Minibinder variants against a Sel1 repeat family protein

The binder covers two helices of a Sel1 repeat family protein and part of the loop between them. This surface is a patch of aliphatic side chains and a tryptophan, together with several arginines and serines.

Target sequence: MKFRSVSNPVTSTSHGVTPPKRISMRVAEWLLDSPRLGDSPSVKHLAGRLLKQPAREGVVAAQSRLGQLMCRECGNARDRRIGQDLLRQAARAGDDRARRALGEIEG

Starting binder, 80 residues: DDPDFYAIVFREGERAYIENYFKGRRVAVYSMSVYDLLGDAPLKIVAKLYNLFDKYNVSNKTRNDIIFAFFSFLEEIEAQ

Co-folded model of the target and the binder:
Amino acid sequence: MKFRSVSNPVTSTSHGVTPPKRISMRVAEWLLDSPRLGDSPSVKHLAGRLLKQPAREGVVAAQSRLGQLMCRECGNARDRRIGQDLLRQAARAGDDRARRALGEIEG
Amino acid sequence: DDPDFYAIVFREGERAYIENYFKGRRVAVYSMSVYDLLGDAPLKIVAKLYNLFDKYNVSNKTRNDIIFAFFSFLEEIEAQ
């Protein structure tokens, strides 16, 4: 299998306006919400791969969801720490889900 | 541990294609209009791919690599 890696442009998010969801974000959410697929550890890992770029770009929902996955589904301290950092970023942006997840970990 | 299963993703004109191969034989072809990228066509293709993966007992690593490559390709098309 061969394809070229293409870097996505960095986008500035405007105040309180959510840009249209990327295909990667839509697919990750579909996979995780699927009753058949969403419980599979391998599917959760794929969803995490798909969420990395939106999370890097500051999409708060991606930061929150990826942070939760890394804290709950990965068995090593490095991935948990990265997940906590993502949750902190999302919580600073006002995401209630990320704040609740951090309270459970830090509490 | 299933190097015989792979996919080729490409664009011809206004259509995007994914062709799946098992042991050198083409076992599936899916396509969508590039204009349908924001609709549900990509999700429908993903659902079909998972059924195909189950049919050929494709390893989880290969499944994930194919799905990730497909969406990287679609995002490249969308950016154009």
């Amino acid at each position: 299998m061969k394809f070229r890696s293409v870097s996505n442009p960095v986008t500035s998010t405007s105040h309180g306006v959510t840009p249209p969801k990327r295909i990667s974000m839509r697919v990750a959410e579909w996979l995780l919400d699927s009753p058949r697929l969403g419980d599979s550890p391998s599917v959760k890992h794929l969803a995490g791969r798909l969420l990395k770029q939106p999370a890097r770009e500051g999409v708060v929902a991606a930061q929150s969801r990826l942070g939760q996955l890394m804290c709950r589904e990965c068995g090593n301290a490095r991935d948990r720490r990265i997940g906590q950092d993502l949750l902190r970023q999302a919580a600073r942006a006002g995401d209630d889900r990320a704040r609740r997840a951090l309270g459970e970990i830090e509490g | 541990d299933d190097p015989d299963f792979y996919a080729i993703v490409f664009r011809e004109g206004e259509r995007a294609y994914i062709e799946n191969y098992f042991k050198g034989r083409r076992v599936a072809v899916y396509s969508m209009s590039v204009y349908d990228l924001l609709g549900d066509a990509p999700l429908k293709i993903v659902a079909k791919l998972y059924n195909l993966f189950d049919k050929y007992n494709v390893s989880n690593k290969t499944r994930n690599d194919i799905i990730f490559a497909f969406f990287s390709f679609l995002e490249e098309i969308e950016a154009q």

The binder's first helix lies against target V27, W30 and R36, its second runs from target S42 and L46 to I23, and a loop meets target R26. All structures and outcomes here are computed by a structural model, and none has been verified by measurement. Each candidate carries one or more swaps in the binder and is compared with the template, the best design up to that point.

I67L is predicted to diminish binding sharply. I67, on the second helix, rests against target L46, and with leucine the binder has no reliable placement. The two side chains are equally large and both nonpolar, so the position of the branch probably matters. The starting design remains the template.

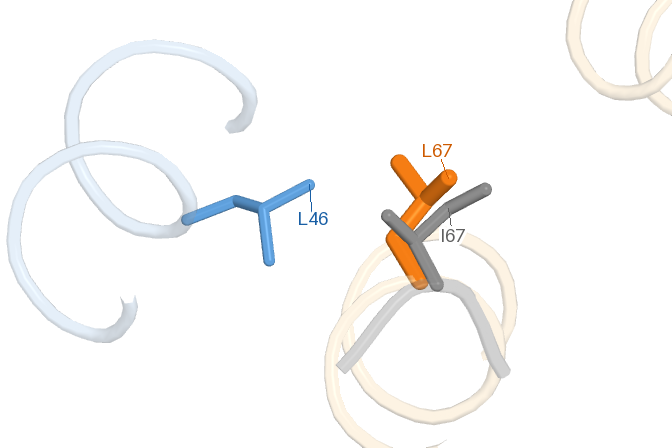
I67L beside target L46, with the old side chain gray, the new one orange and the target blue. Each close-up shows one of several predicted models, with close polar atoms joined by dashes; some don't hold up in repeat predictions, and the text doesn't count them.

With A7Y/D65K/E75L, computed binding goes far down and the candidate is dropped. A7 has no lasting target contact, while D65 forms a salt bridge with target R49 and E75 hydrogen-bonds to target S24. No dependable complex emerges. Lysine may repel that arginine, but the three effects cannot be separated.

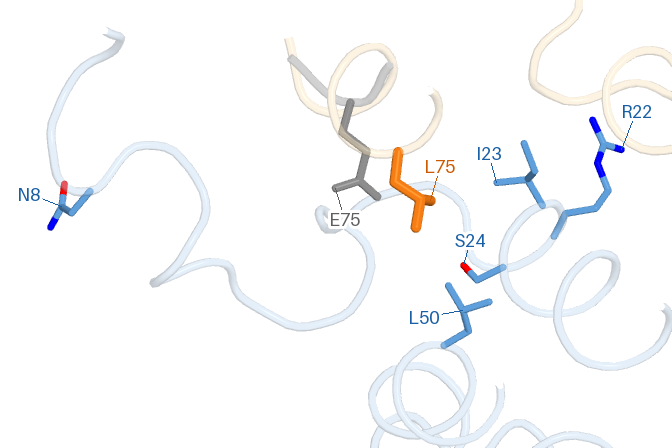
E75L among target N8, R22, I23, S24 and L50.

A7K/L74E also brings a large fall in computed binding, leaving the template unchanged. L74 normally covers target I23, and burying a carboxylate there would likely be costly. The candidate's position on the target is uncertain, however, and A7K may share the blame.

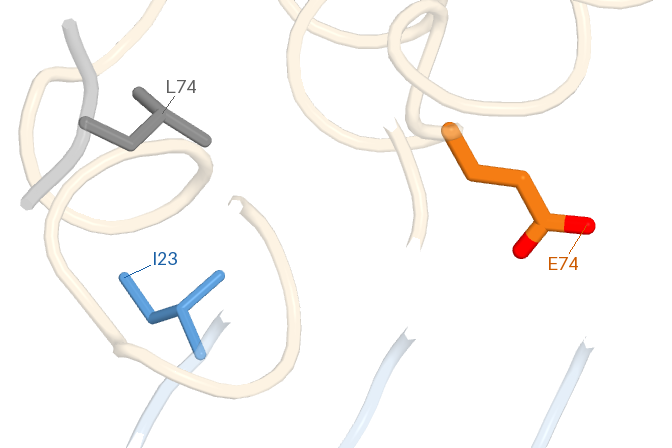
L74E next to target I23.

L38G/F68V is predicted to boost binding and becomes the template. Residue 38 still only grazes target R26, and V68 leans on target R49 as F68 did. The binder shifts, adding a hydrogen bond from N64 to target S42 and contact between E75 and target I23. A more flexible loop, a smaller helix side chain or both may allow this settling.

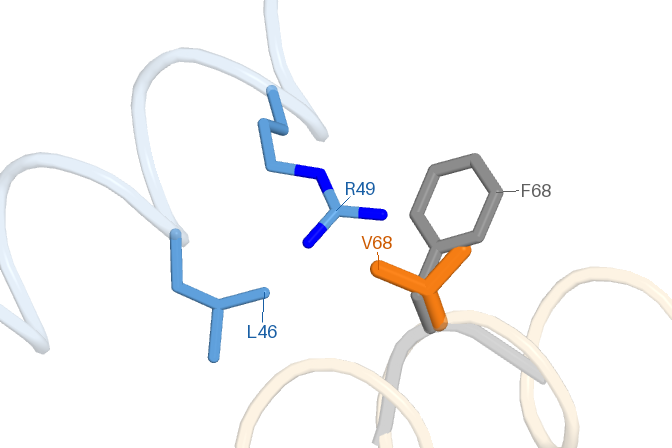
F68V with target L46 and R49.

Computed binding drops steeply with F10W/F73A, and neither swap is kept. Neither phenylalanine holds a steady contact with the target, yet the candidate cannot be placed with confidence. The interface does not explain this; the binder's own fold may be disturbed.

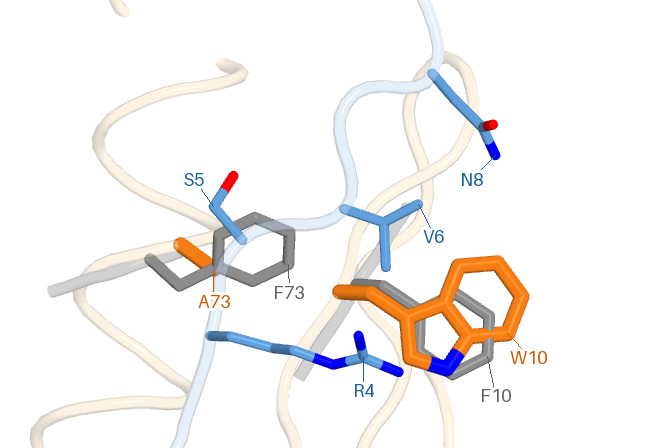
F73A and F10W, shown with target R4, S5, V6 and N8.

V9Y is predicted to diminish binding and is set aside. V9, on the first strand, brushes target F3 and R4, whereas tyrosine finds no stable partner. V46 also loses its contact with target V27, and N64 a hydrogen bond to target S42, suggesting that the larger ring acts indirectly.

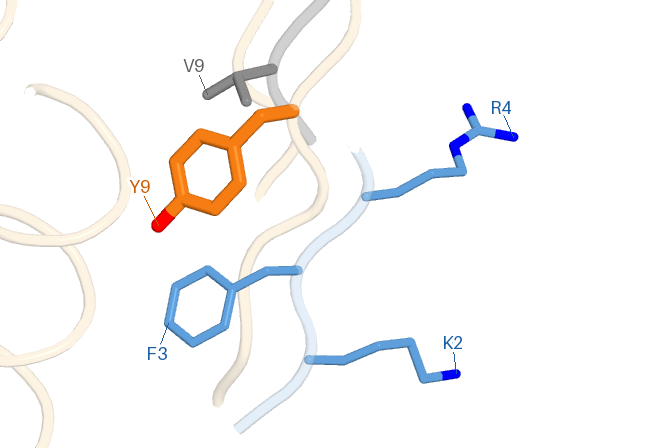
V9Y near target K2, F3 and R4.

With E75D, computed binding goes up, and the swap joins the template. Aspartate keeps glutamate's packing on target I23 and S24 and its hydrogen bonds to S24, and adds one to the I23 backbone. Binder F71 now touches target S24 too. In this pose, the shorter acid seems well placed to meet the backbone amides where the target helix begins.

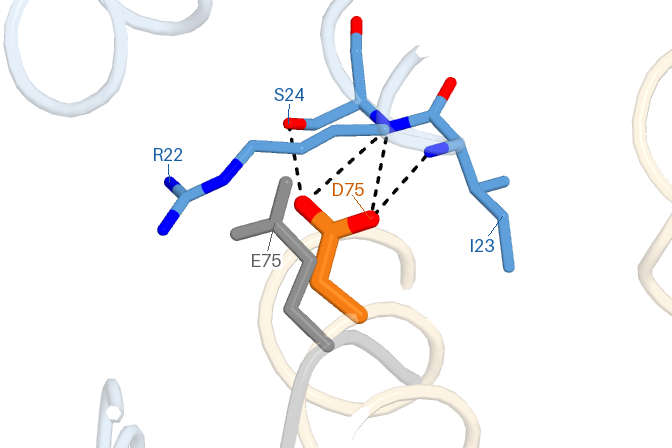
E75D beside target R22, I23 and S24.

V9L/P42I sends computed binding far down and is discarded. V9 has no persistent contact in this template, while P42, on the first helix, sits against target I23. No convincing bound arrangement results. Losing proline's rigidity could alter the turn into the helix, though a part for V9L cannot be excluded.

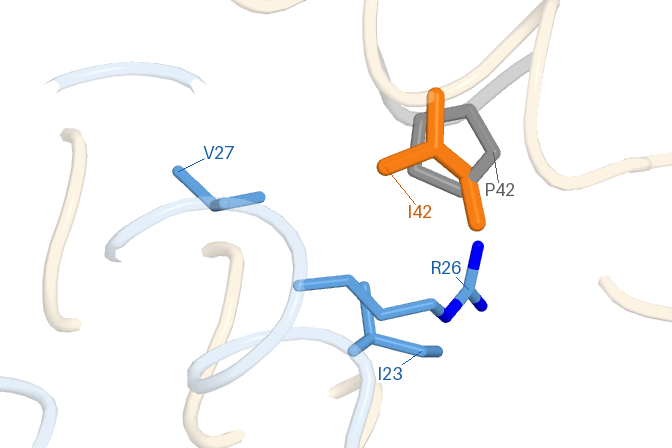
P42I with target I23, R26 and V27.

F71V is predicted to boost binding and is carried forward. Valine retains the ring's contacts with target I23, S24 and V27 and also reaches L50. As the binder moves, its N51 and D54 recover the hydrogen bond and salt bridge to target R36 seen in the starting design. Less bulk probably lets the helices seat more snugly.

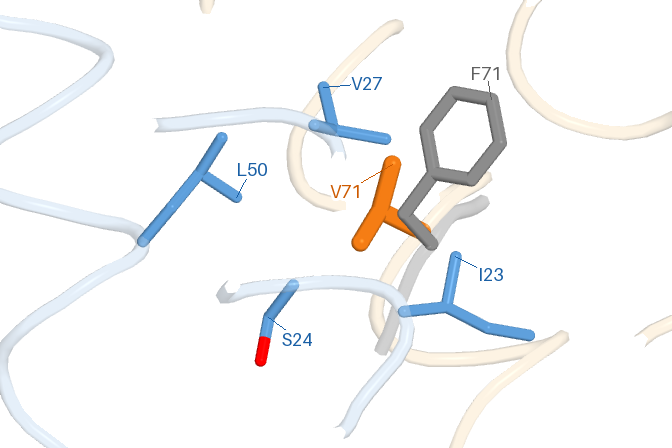
F71V among target I23, S24, V27 and L50.

L37Y/E78Q leaves computed binding about level, so the template stands. Y37 preserves the packing against target I23 and the backbone hydrogen bond to target R26. In a shifted pose, Q78 gives up glutamate's salt bridge to R26 and only skims target K21 and I23. Either that bridge matters little or the swaps offset each other.

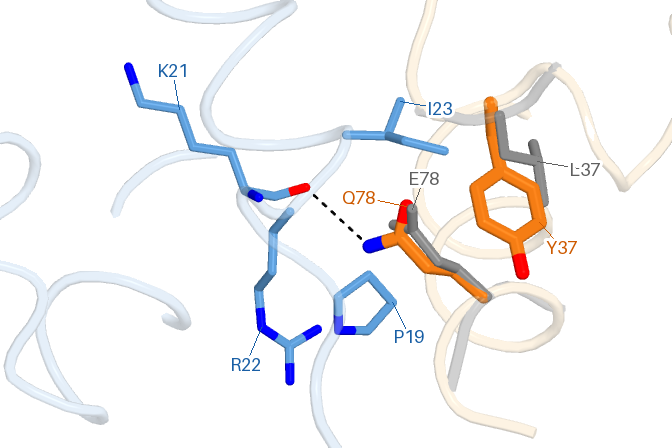
L37Y and E78Q with target P19, K21, R22 and I23.

L74M makes little difference to predicted binding and is not adopted. Methionine, also nonpolar, takes over the contact with target I23. The binder moves, losing the links from N51 and D54 to target R36 and from E78 to target I23, so these appear dispensable in this candidate.

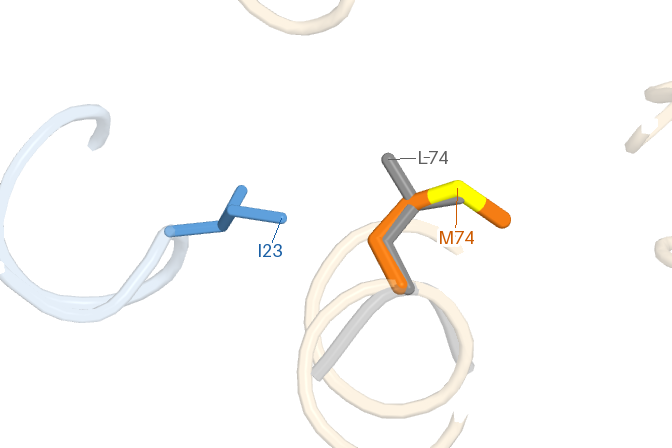
L74M against target I23.

Computed binding goes up with V46I/V68F/D75E, which becomes the template. I46 offers a larger side chain to the same target residues, V27 and W30. The other swaps restore starting residues: F68 now spans target L46, R49 and L50, and E75 trades the hydrogen bond to the target's I23 backbone for a salt bridge with R22. The pose shifts, taking P42 and L74 off target I23. The longer side chains may fit better now that residue 71 is small, but no single swap can be credited.

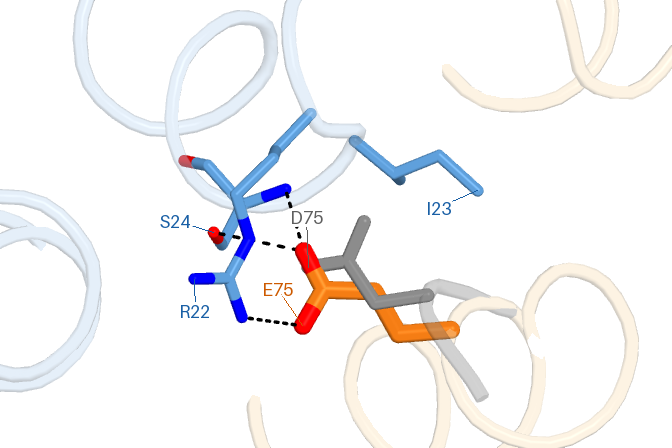
D75E beside target R22, I23 and S24.

With G38P, predicted binding holds steady and the template keeps glycine. Proline makes a backbone hydrogen bond to target R26, which glycine scarcely reaches. The added bond brings no evident gain, and the loop seems to accept a rigid residue as readily as a flexible one.

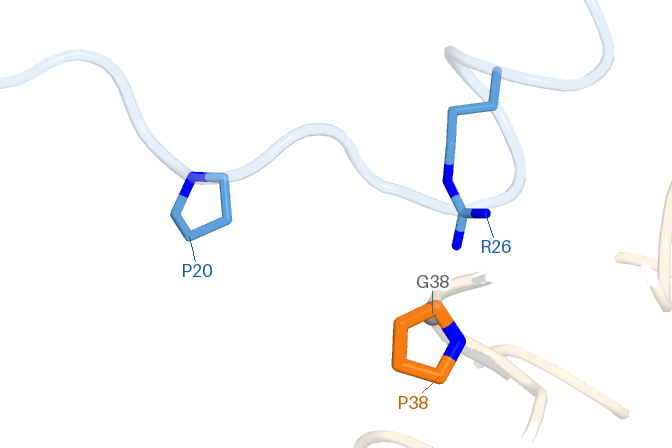
G38P near target P20 and R26.

I46A/E75V/E78V is predicted to diminish binding greatly and is rejected. In the template, I46 covers target V27 and W30, E75 engages target R22, I23 and S24, and E78 lies along I23. The candidate has no trustworthy pose. Reduced nonpolar cover and the loss of two acids near arginines could both contribute.

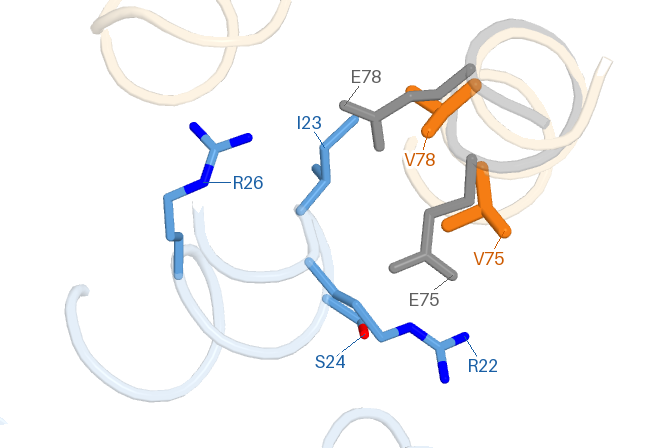
E75V and E78V with target R22, I23, S24 and R26.

For N64A, computed binding is essentially unchanged, as is the template. Alanine still touches target L46 but cannot make asparagine's hydrogen bond to the backbone of target S42. That bond apparently adds little.

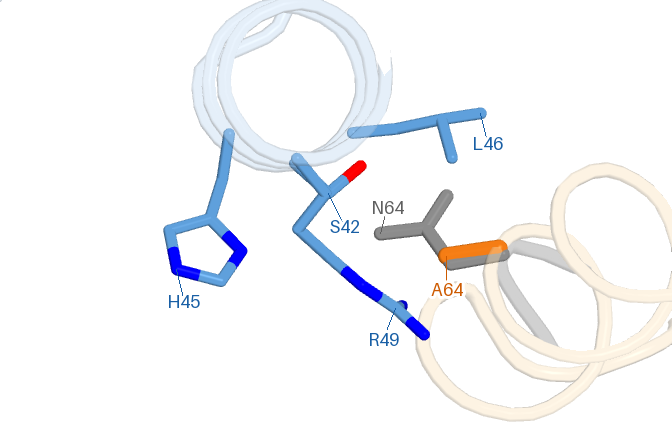
N64A among target S42, H45, L46 and R49.

G38W/G39D/E75L is predicted neither to boost nor to diminish binding appreciably, and is not kept. W38 reaches target P20, and D39 maintains the backbone hydrogen bond to target R26. L75 stays against target I23 and S24 without glutamate's salt bridge or hydrogen bonds, while L74 regains I23. New packing may make up for the lost polar contacts.

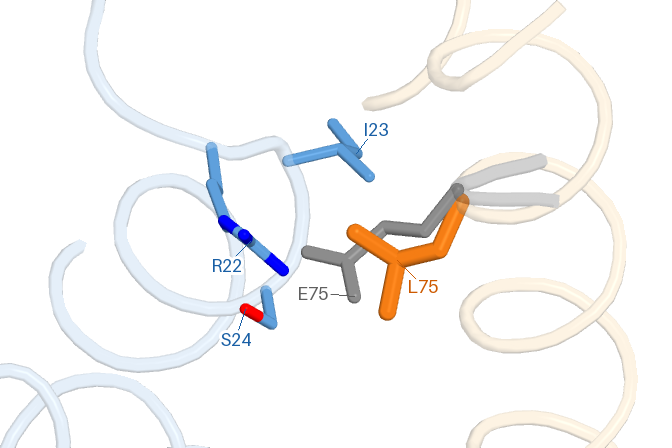
E75L beside target R22, I23 and S24.

G39S leaves computed binding about where it was, and the template stays. Serine makes the same hydrogen bond to target R26 as glycine. The bond uses the binder's backbone, which probably explains why it survives both serine and aspartate.

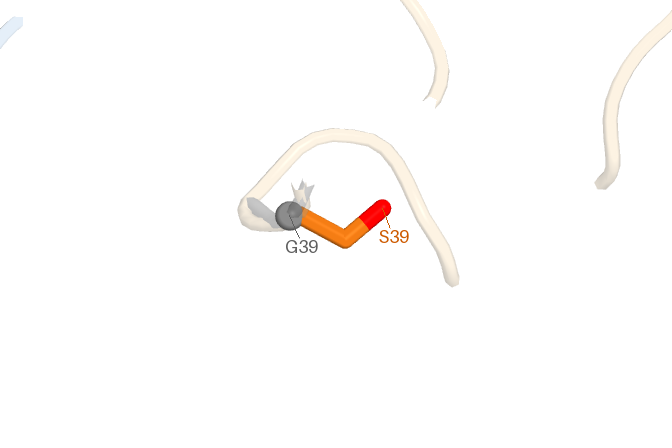
Close-up of G39S in the binder.

The best design overall is the template formed by V46I/V68F/D75E, and its predicted binding is far better than that of the start. Because positions 68 and 75 return to their original residues, the net change is L38G/V46I/F71V.

Final binder: DDPDFYAIVFREGERAYIENYFKGRRVAVYSMSVYDLGGDAPLKIIAKLYNLFDKYNVSNKTRNDIIFAFVSFLEEIEAQ

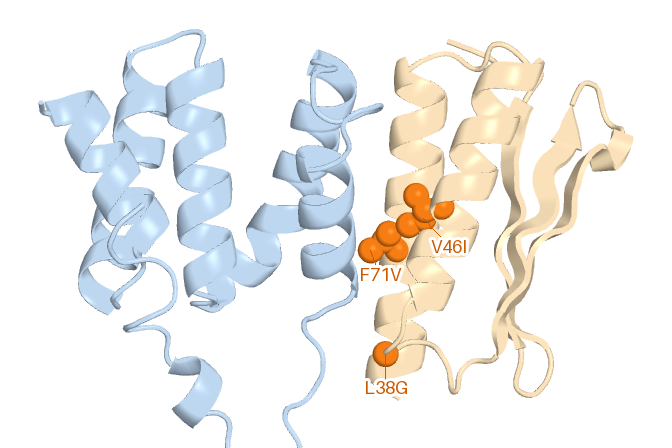
The final complex, with the target pale blue, the binder pale orange and side chains that differ from the start as orange spheres.

The predictions favor a closely fitted nonpolar center. On the binder's first helix, L43, I46 and A47 cover target W30, the first two also reach V27, and Y50 meets target L31 and L37. On the second, position 67 prefers isoleucine to leucine against target L46, and position 71 prefers valine to phenylalanine. Alongside that valine, phenylalanine fits at 68, across target L46, R49 and L50.

Around this center, the favored design sets acids opposite arginines: binder D54, D65 and E75 pair with target R36, R49 and R22. Either acid at 75 can hydrogen-bond to target S24, although leucine is tolerated together with loop swaps. Binder residues 37 and 39 hold target R26 through their backbones, and positions 38, 39 and 64 allow some variety. Leucine and methionine serve about equally at 74.

The predictions argue against leucine at 67 and tyrosine at 9. With less certainty, since these swaps come only in combinations, they also disfavor a positive charge at 65, an acid at 74, replacing P42 or the F10 and F73 pair, and trimming residue 46 while removing the acids at 75 and 78.